The binder covered a largely helical surface on a glyoxalase-related protein domain-containing protein from Alphaproteobacteria. Leucine and methionine side chains lay there among glutamines, and the adjoining loops exposed backbone groups capable of hydrogen bonding.

Target sequence: MTTPDPLPSVEDLKAQAKRLRTQMAVLNTPVSHSQSLELLAQQMGLRDWNTLQARASALSNHRPPWAVGDFVRGRYLDQPCSGRILSLSAVTGGRYRMTLHLDEAVDVVTFDSFSSFRQRINATVDPHGVSTGKRSDGVPHLVLKT

Starting minibinder, 70 residues: SRAEEKRIRALFRILSGQFRGLSARRAIRSFDRSIGFLYRQGKLSKREHRLLRTSYRRAVREAERRRAAQ

Folding the sequences together gives this model.
Amino acid sequence: MTTPDPLPSVEDLKAQAKRLRTQMAVLNTPVSHSQSLELLAQQMGLRDWNTLQARASALSNHRPPWAVGDFVRGRYLDQPCSGRILSLSAVTGGRYRMTLHLDEAVDVVTFDSFSSFRQRINATVDPHGVSTGKRSDGVPHLVLKT
Amino acid sequence: SRAEEKRIRALFRILSGQFRGLSARRAIRSFDRSIGFLYRQGKLSKREHRLLRTSYRRAVREAERRRAAQ
């Protein structure tokens, strides 16, 4: 079973419409601001802009899976971690920017004679708690347990 | 002309948008609505409208046939 991708925010949709309007003008097919919004709605398979805007607004009001102060567990740099969310904000694409204060600092350097501990981390995660940032080997920087 | 073909291909790419999560039938309907809207607003010639519609429908049906054959 596949789940549909979440709609972008109204802010992101308006930015997309502005880019579409610019692209159309470059192709000598200029459209007005309102025409670009309606065109975007058609591209997304919806009746009109009012419908698209309403759906995107409803999704933007959806509660995130976490709240500030929540205790979370997971892995940071592939090391077990736990802590509390200090800040949480929604960003484009149904993702969340968060700051965690870890119960115990994590050593981010693995030299025998050198350590650099980090107890406060920042990450942008999808609704499943998987960060968009990755190590060069493809492992996400942060993976939270749900 | 070459310039006209380039413009049509660019319009096709831009107007196709993202149909992630849509069936082939829904994708065709959404594209048809998009180019129909532009045609009614005087932004496409009759020929351009027809070419875009035909090209998109062919491309979607061909992609659907390939997926079904796997």

All structures and all shifts in binding described here were computed predictions, untested by experiment. Each trial mutated the parent, the best binder up to that point, and only a variant that ranked higher replaced it.

## Trial 1: Ser34

Phenylalanine in place of Ser34 ranked far lower than the parent. This second-helix serine had only grazed target Leu39, Gln42 and Gln43, and the variant could not be placed reliably. There was probably too little room for a ring.

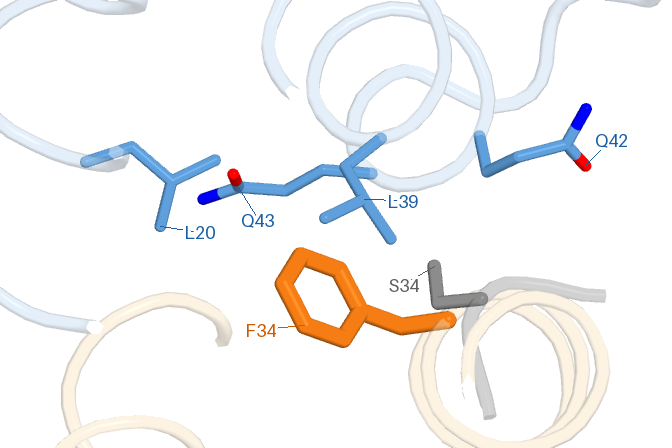
Phenylalanine (new, orange) in place of Ser34 (old, gray), with target Leu20, Leu39, Gln42 and Gln43 in blue. Only one of the repeated predictions is pictured each time, with dashes for its possible hydrogen bonds; the text goes by what most predictions agree on, which may be fewer bonds.

## Trial 2: Ser30 and Ser34

With glutamate in place of Ser30 and asparagine in place of Ser34, the design ranked far lower. Both serines had lain lightly against target Gln42 and Gln43, and no dependable binding mode remained. Crowding at position 34 was again plausible, though the new charge could also have been responsible.

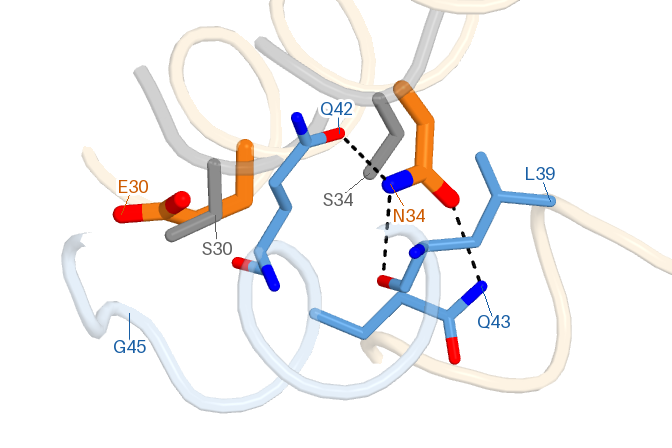
Glutamate and asparagine in place of Ser30 and Ser34, near target Leu39, Gln42, Gln43 and Gly45.

## Trial 3: Arg7, Gln18 and Arg20

Glutamate in place of Arg7, with asparagines in place of Gln18 and Arg20, ranked far lower. Arg7, on the first helix, had hydrogen-bonded to target Thr29 and the Leu27 backbone, whereas the other two had made little contact. Glutamate cannot donate to a backbone carbonyl, which may explain why the docking became uncertain.

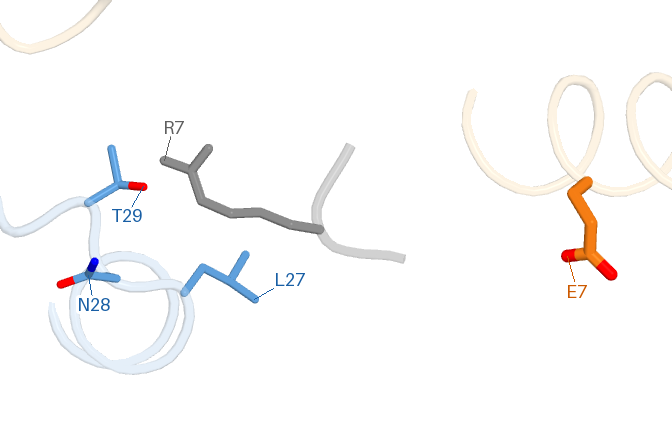
Glutamate in place of Arg7, overlaid on the parent's pose beside target Leu27, Asn28 and Thr29.

## Trial 4: Arg7

Lysine in place of Arg7 ranked about level, and arginine stayed. Lysine kept the hydrogen bond to target Thr29 but lost the one to the Leu27 backbone, which therefore seemed dispensable while a long, positive donor remained.

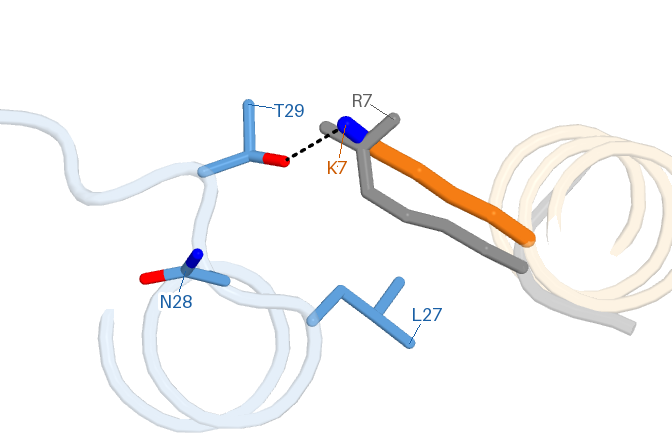
Lysine in place of Arg7, beside target Leu27, Asn28 and Thr29.

## Trial 5: Phe12

Alanine in place of Phe12 ranked higher and was carried forward. Neither residue touched the target consistently, so the contacts did not explain the gain. Alanine's preference for helices may have steadied the first helix.

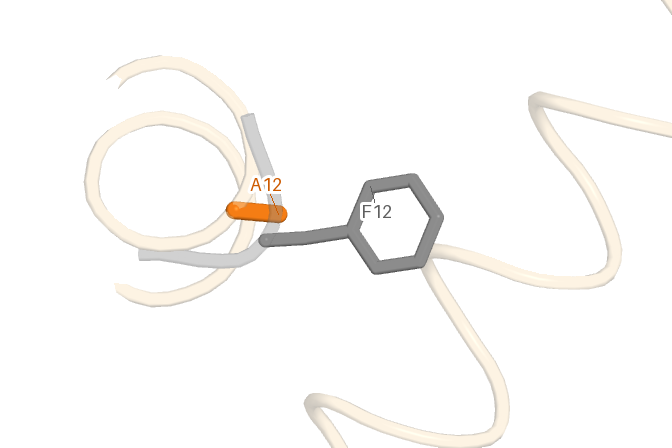
Alanine in place of Phe12, with no target residue near enough to draw.

## Trial 6: Arg7 and Gln41

Methionine in place of Arg7 and histidine in place of Gln41 ranked far lower. The original side chains had hydrogen-bonded to the target, Arg7 at Leu27 and Thr29, Gln41 at Gln35. Disturbing a polar anchor on each helix might account for the poorly defined complex.

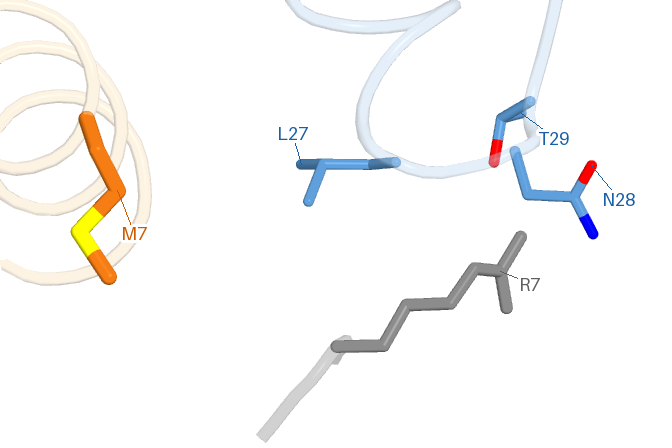
Methionine in place of Arg7, overlaid on the parent's pose near target Leu27, Asn28 and Thr29.

## Trial 7: Phe37

Tyrosine in place of Phe37 left the ranking essentially unchanged and was not kept. The ring still rested on target Gln35, Glu38 and Leu39 and now reached Gln42, while binder Arg33 gained a hydrogen bond to the target's Leu46 backbone. This partly polar patch apparently accepted either ring.

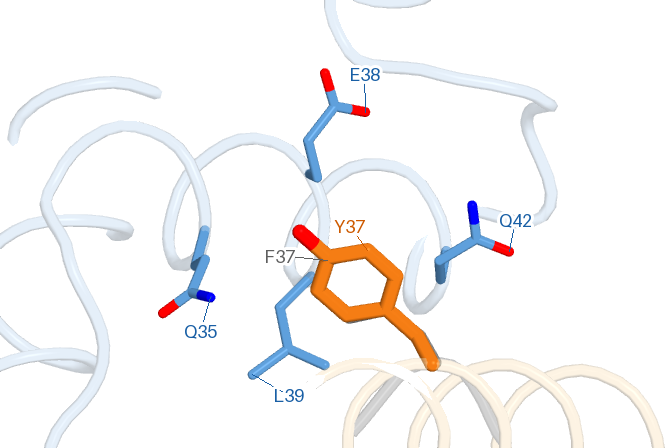
Tyrosine in place of Phe37, against target Gln35, Glu38, Leu39 and Gln42.

## Trial 8: Ile14 and Ser30

Phenylalanine in place of Ile14 and leucine in place of Ser30 ranked higher, giving a new parent. Isoleucine had covered target Gln23, Met24 and Leu27, and the ring extended to Leu20 as well. Leu30, like serine, only brushed the target.

Binder Arg7 and Arg33 gained hydrogen bonds to the target backbone at Asn28 and Leu46, while binder Ala10 and Leu15 lost contacts. Fuller coverage of the nonpolar patch was a plausible cause, but neither mutation was tried alone.

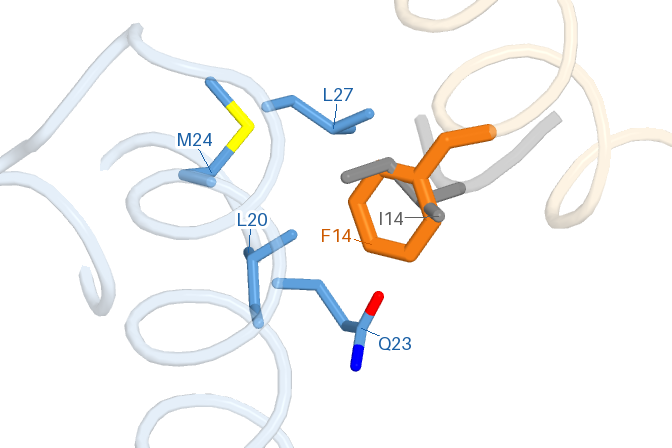
Phenylalanine in place of Ile14, among target Leu20, Gln23, Met24 and Leu27.

## Trial 9: Lys6, Phe14 and Lys43

Arginine in place of Lys6, methionine in place of Phe14 and isoleucine in place of Lys43 ranked higher, and all were retained. Position 6 made no lasting contact, and flexible Met14 kept the ring's partners. In the binder's loop, Ile43 gave up lysine's hydrogen bond to the target's Pro30 backbone, stayed against Val31 and added Gln35.

Binder Ala10 returned to target Leu27, and binder Leu15 to target Leu39 and Gln43, although binder Leu11 and Gln18 lost some packing. The nonpolar surfaces may have fitted better, but no single mutation could be credited.

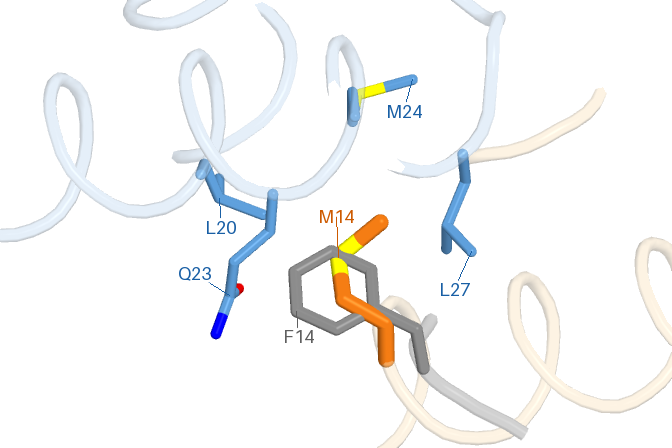
Methionine in place of Phe14, among target Leu20, Gln23, Met24 and Leu27.

## Trial 10: Leu22

Glutamate in place of Leu22 ranked about the same, so the parent stood. This loop position had no stable target partner in either form, which probably made the charge easy to tolerate.

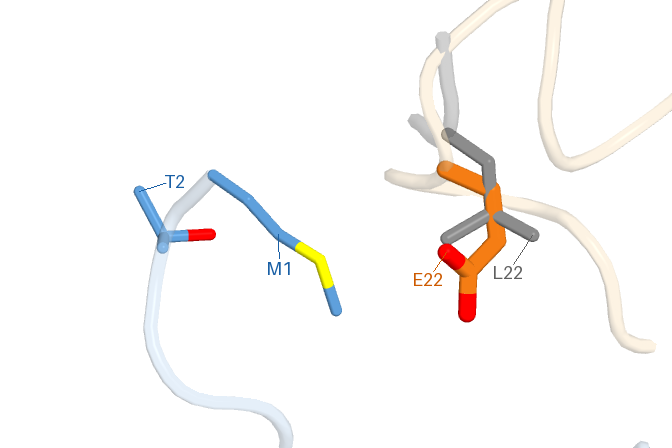
Glutamate in place of Leu22, with target Met1 and Thr2.

## Trial 11: Ala10, Leu11 and Phe37

A variant with isoleucine in place of Ala10, valine in place of Leu11 and leucine in place of Phe37 ranked far lower. Ala10 and Leu11 had met target Leu27, and Phe37 had spanned target Gln35, Glu38, Leu39 and Gln42. No reliable arrangement emerged, perhaps because beta-branched residues suit helices poorly or because leucine offered less surface than the ring.

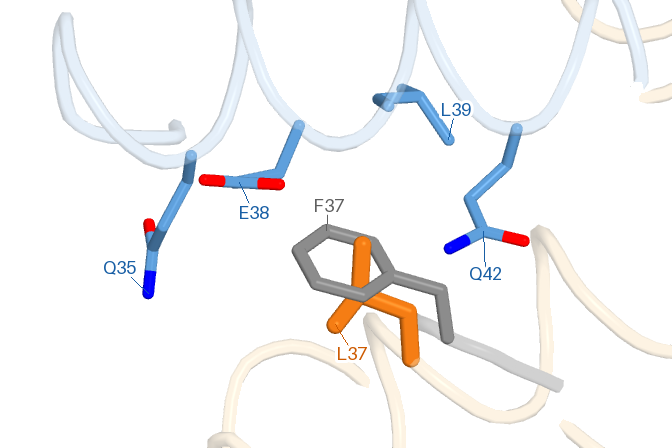
Leucine in place of Phe37, with target Gln35, Glu38, Leu39 and Gln42.

## Trial 12: Leu11

Histidine in place of Leu11 ranked lower. It kept leucine's contact with target Leu27, added Met24 and hydrogen-bonded to Thr29. However, binder Arg7 lost its bond to target Asn28, and binder Ala10 and Leu15 lost their packing. The polar ring seemed to gain contacts at its neighbors' expense.

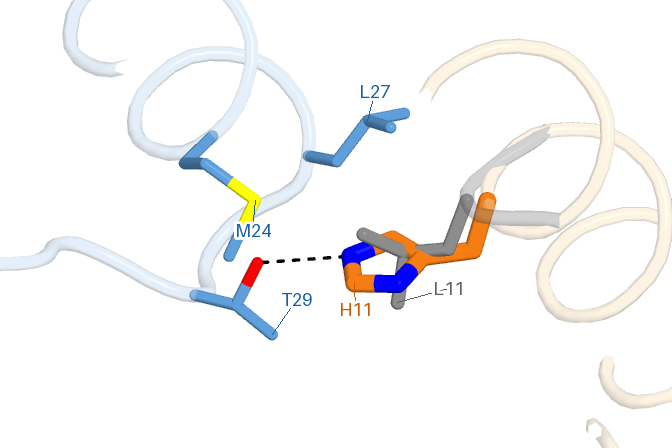
Histidine in place of Leu11, beside target Met24, Leu27 and Thr29.

## Trial 13: Gln18, Leu22 and Arg33

Histidines in place of Gln18 and Arg33, with threonine in place of Leu22, ranked lower. His18 settled against target Gln43, and Thr22 remained uninvolved. Arg33 had hydrogen-bonded to target Gln42 and the Leu46 backbone while resting on Gly45, but His33 merely skimmed Gln42. That lost reach probably outweighed the new packing.

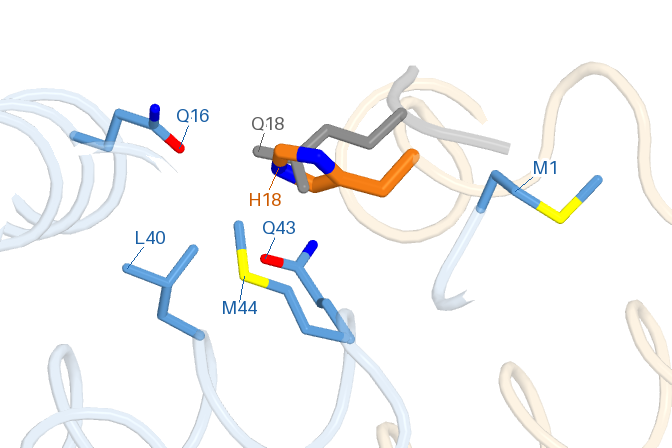
Histidine in place of Gln18, near target Gln16, Leu40, Gln43 and Met44.

## Trial 14: Ala10, Arg20 and Lys46

With glycine in place of Ala10, proline in place of Arg20 and arginine in place of Lys46, the binder ranked far lower. Lacking alanine's methyl group, Gly10 hardly reached target Leu27, though binder Leu11 and Arg33 gained packing. Positions 20 and 46 stayed outside the interface. Such modest contact changes left the large drop unexplained, but glycine may have loosened the helix, or proline strained the loop.

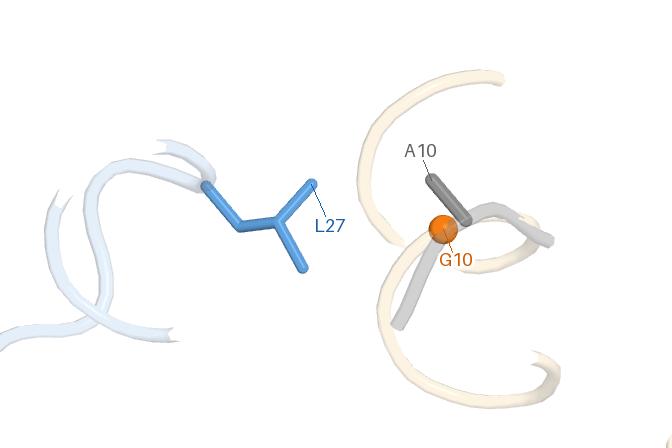
Glycine in place of Ala10, next to target Leu27.

## Trial 15: Leu15, Phe19 and Arg33

Glutamate in place of Leu15, leucine in place of Phe19 and methionine in place of Arg33 ranked far lower. Leu15 had leaned on target Leu39 and Phe19 on target Gln43, and the variant's position was now uncertain. A charge facing nonpolar surface, a missing ring and the loss of arginine's hydrogen bonds could each have contributed.

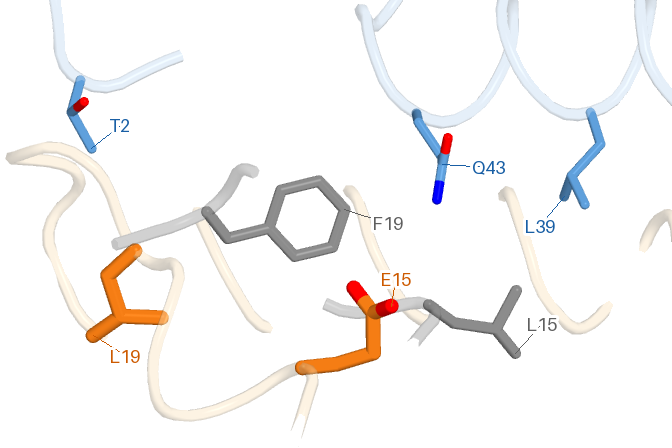
Glutamate and leucine in place of Leu15 and Phe19, overlaid on the parent's pose near target Leu39 and Gln43.

## Trial 16: Arg7, Leu11 and Arg33

Leucine in place of Arg7, methionine in place of Leu11 and glutamate in place of Arg33 ranked lower. Leu7 lay against target Leu27, Met11 added target Thr29, and Glu33 scarcely met target Gln42. Both arginines' hydrogen bonds disappeared, as did some packing by binder Ala10 and Phe37. The new nonpolar contacts apparently could not compensate.

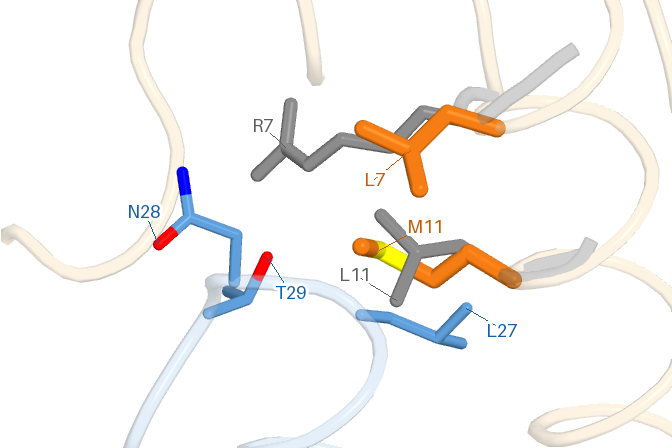
Leucine and methionine in place of Arg7 and Leu11, beside target Leu27, Asn28 and Thr29.

## The resulting design

The best design came from trial 9 and ranked far higher than the start, with a confidently predicted interface. Its new residues were Arg6, Ala12, Met14, Leu30 and Ile43.

Final sequence: SRAEERRIRALARMLSGQFRGLSARRAIRLFDRSIGFLYRQGILSKREHRLLRTSYRRAVREAERRRAAQ

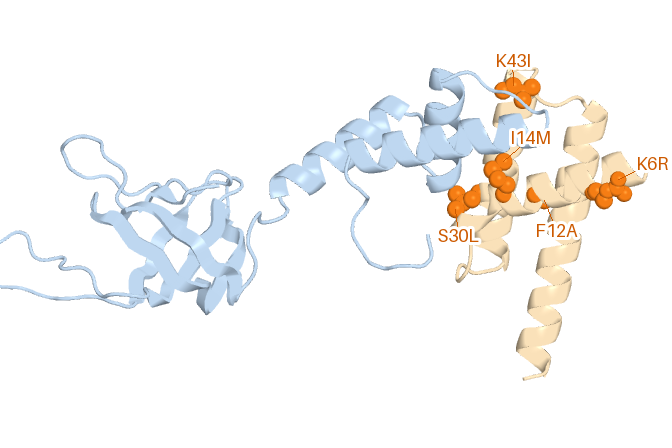
The final complex, with the target pale blue, the binder pale orange and side chains changed from the start as orange spheres.

The predictions favored a nonpolar center bordered by hydrogen bonds. On the binder's first helix, small Ala10, aliphatic Leu11 and a large hydrophobic residue at 14 covered the target patch formed by Leu20, Met24 and Leu27. Binder Leu15, Leu38 and an aromatic ring at 37 surrounded target Leu39, while Phe19 met target Gln43 and Ile43 met target Val31. Around this center, the models preferred long, positive donors at binder positions 7 and 33, reaching the target's loops, and retained the bond from Gln41 to target Gln35.

Predicted binding suffered with bulk at binder position 34 or histidine at 11. Less certainly, since these mutations came in groups, the predictions also argued against acidic residues at 7, 15 and 33, glycine at 10 and proline at 20.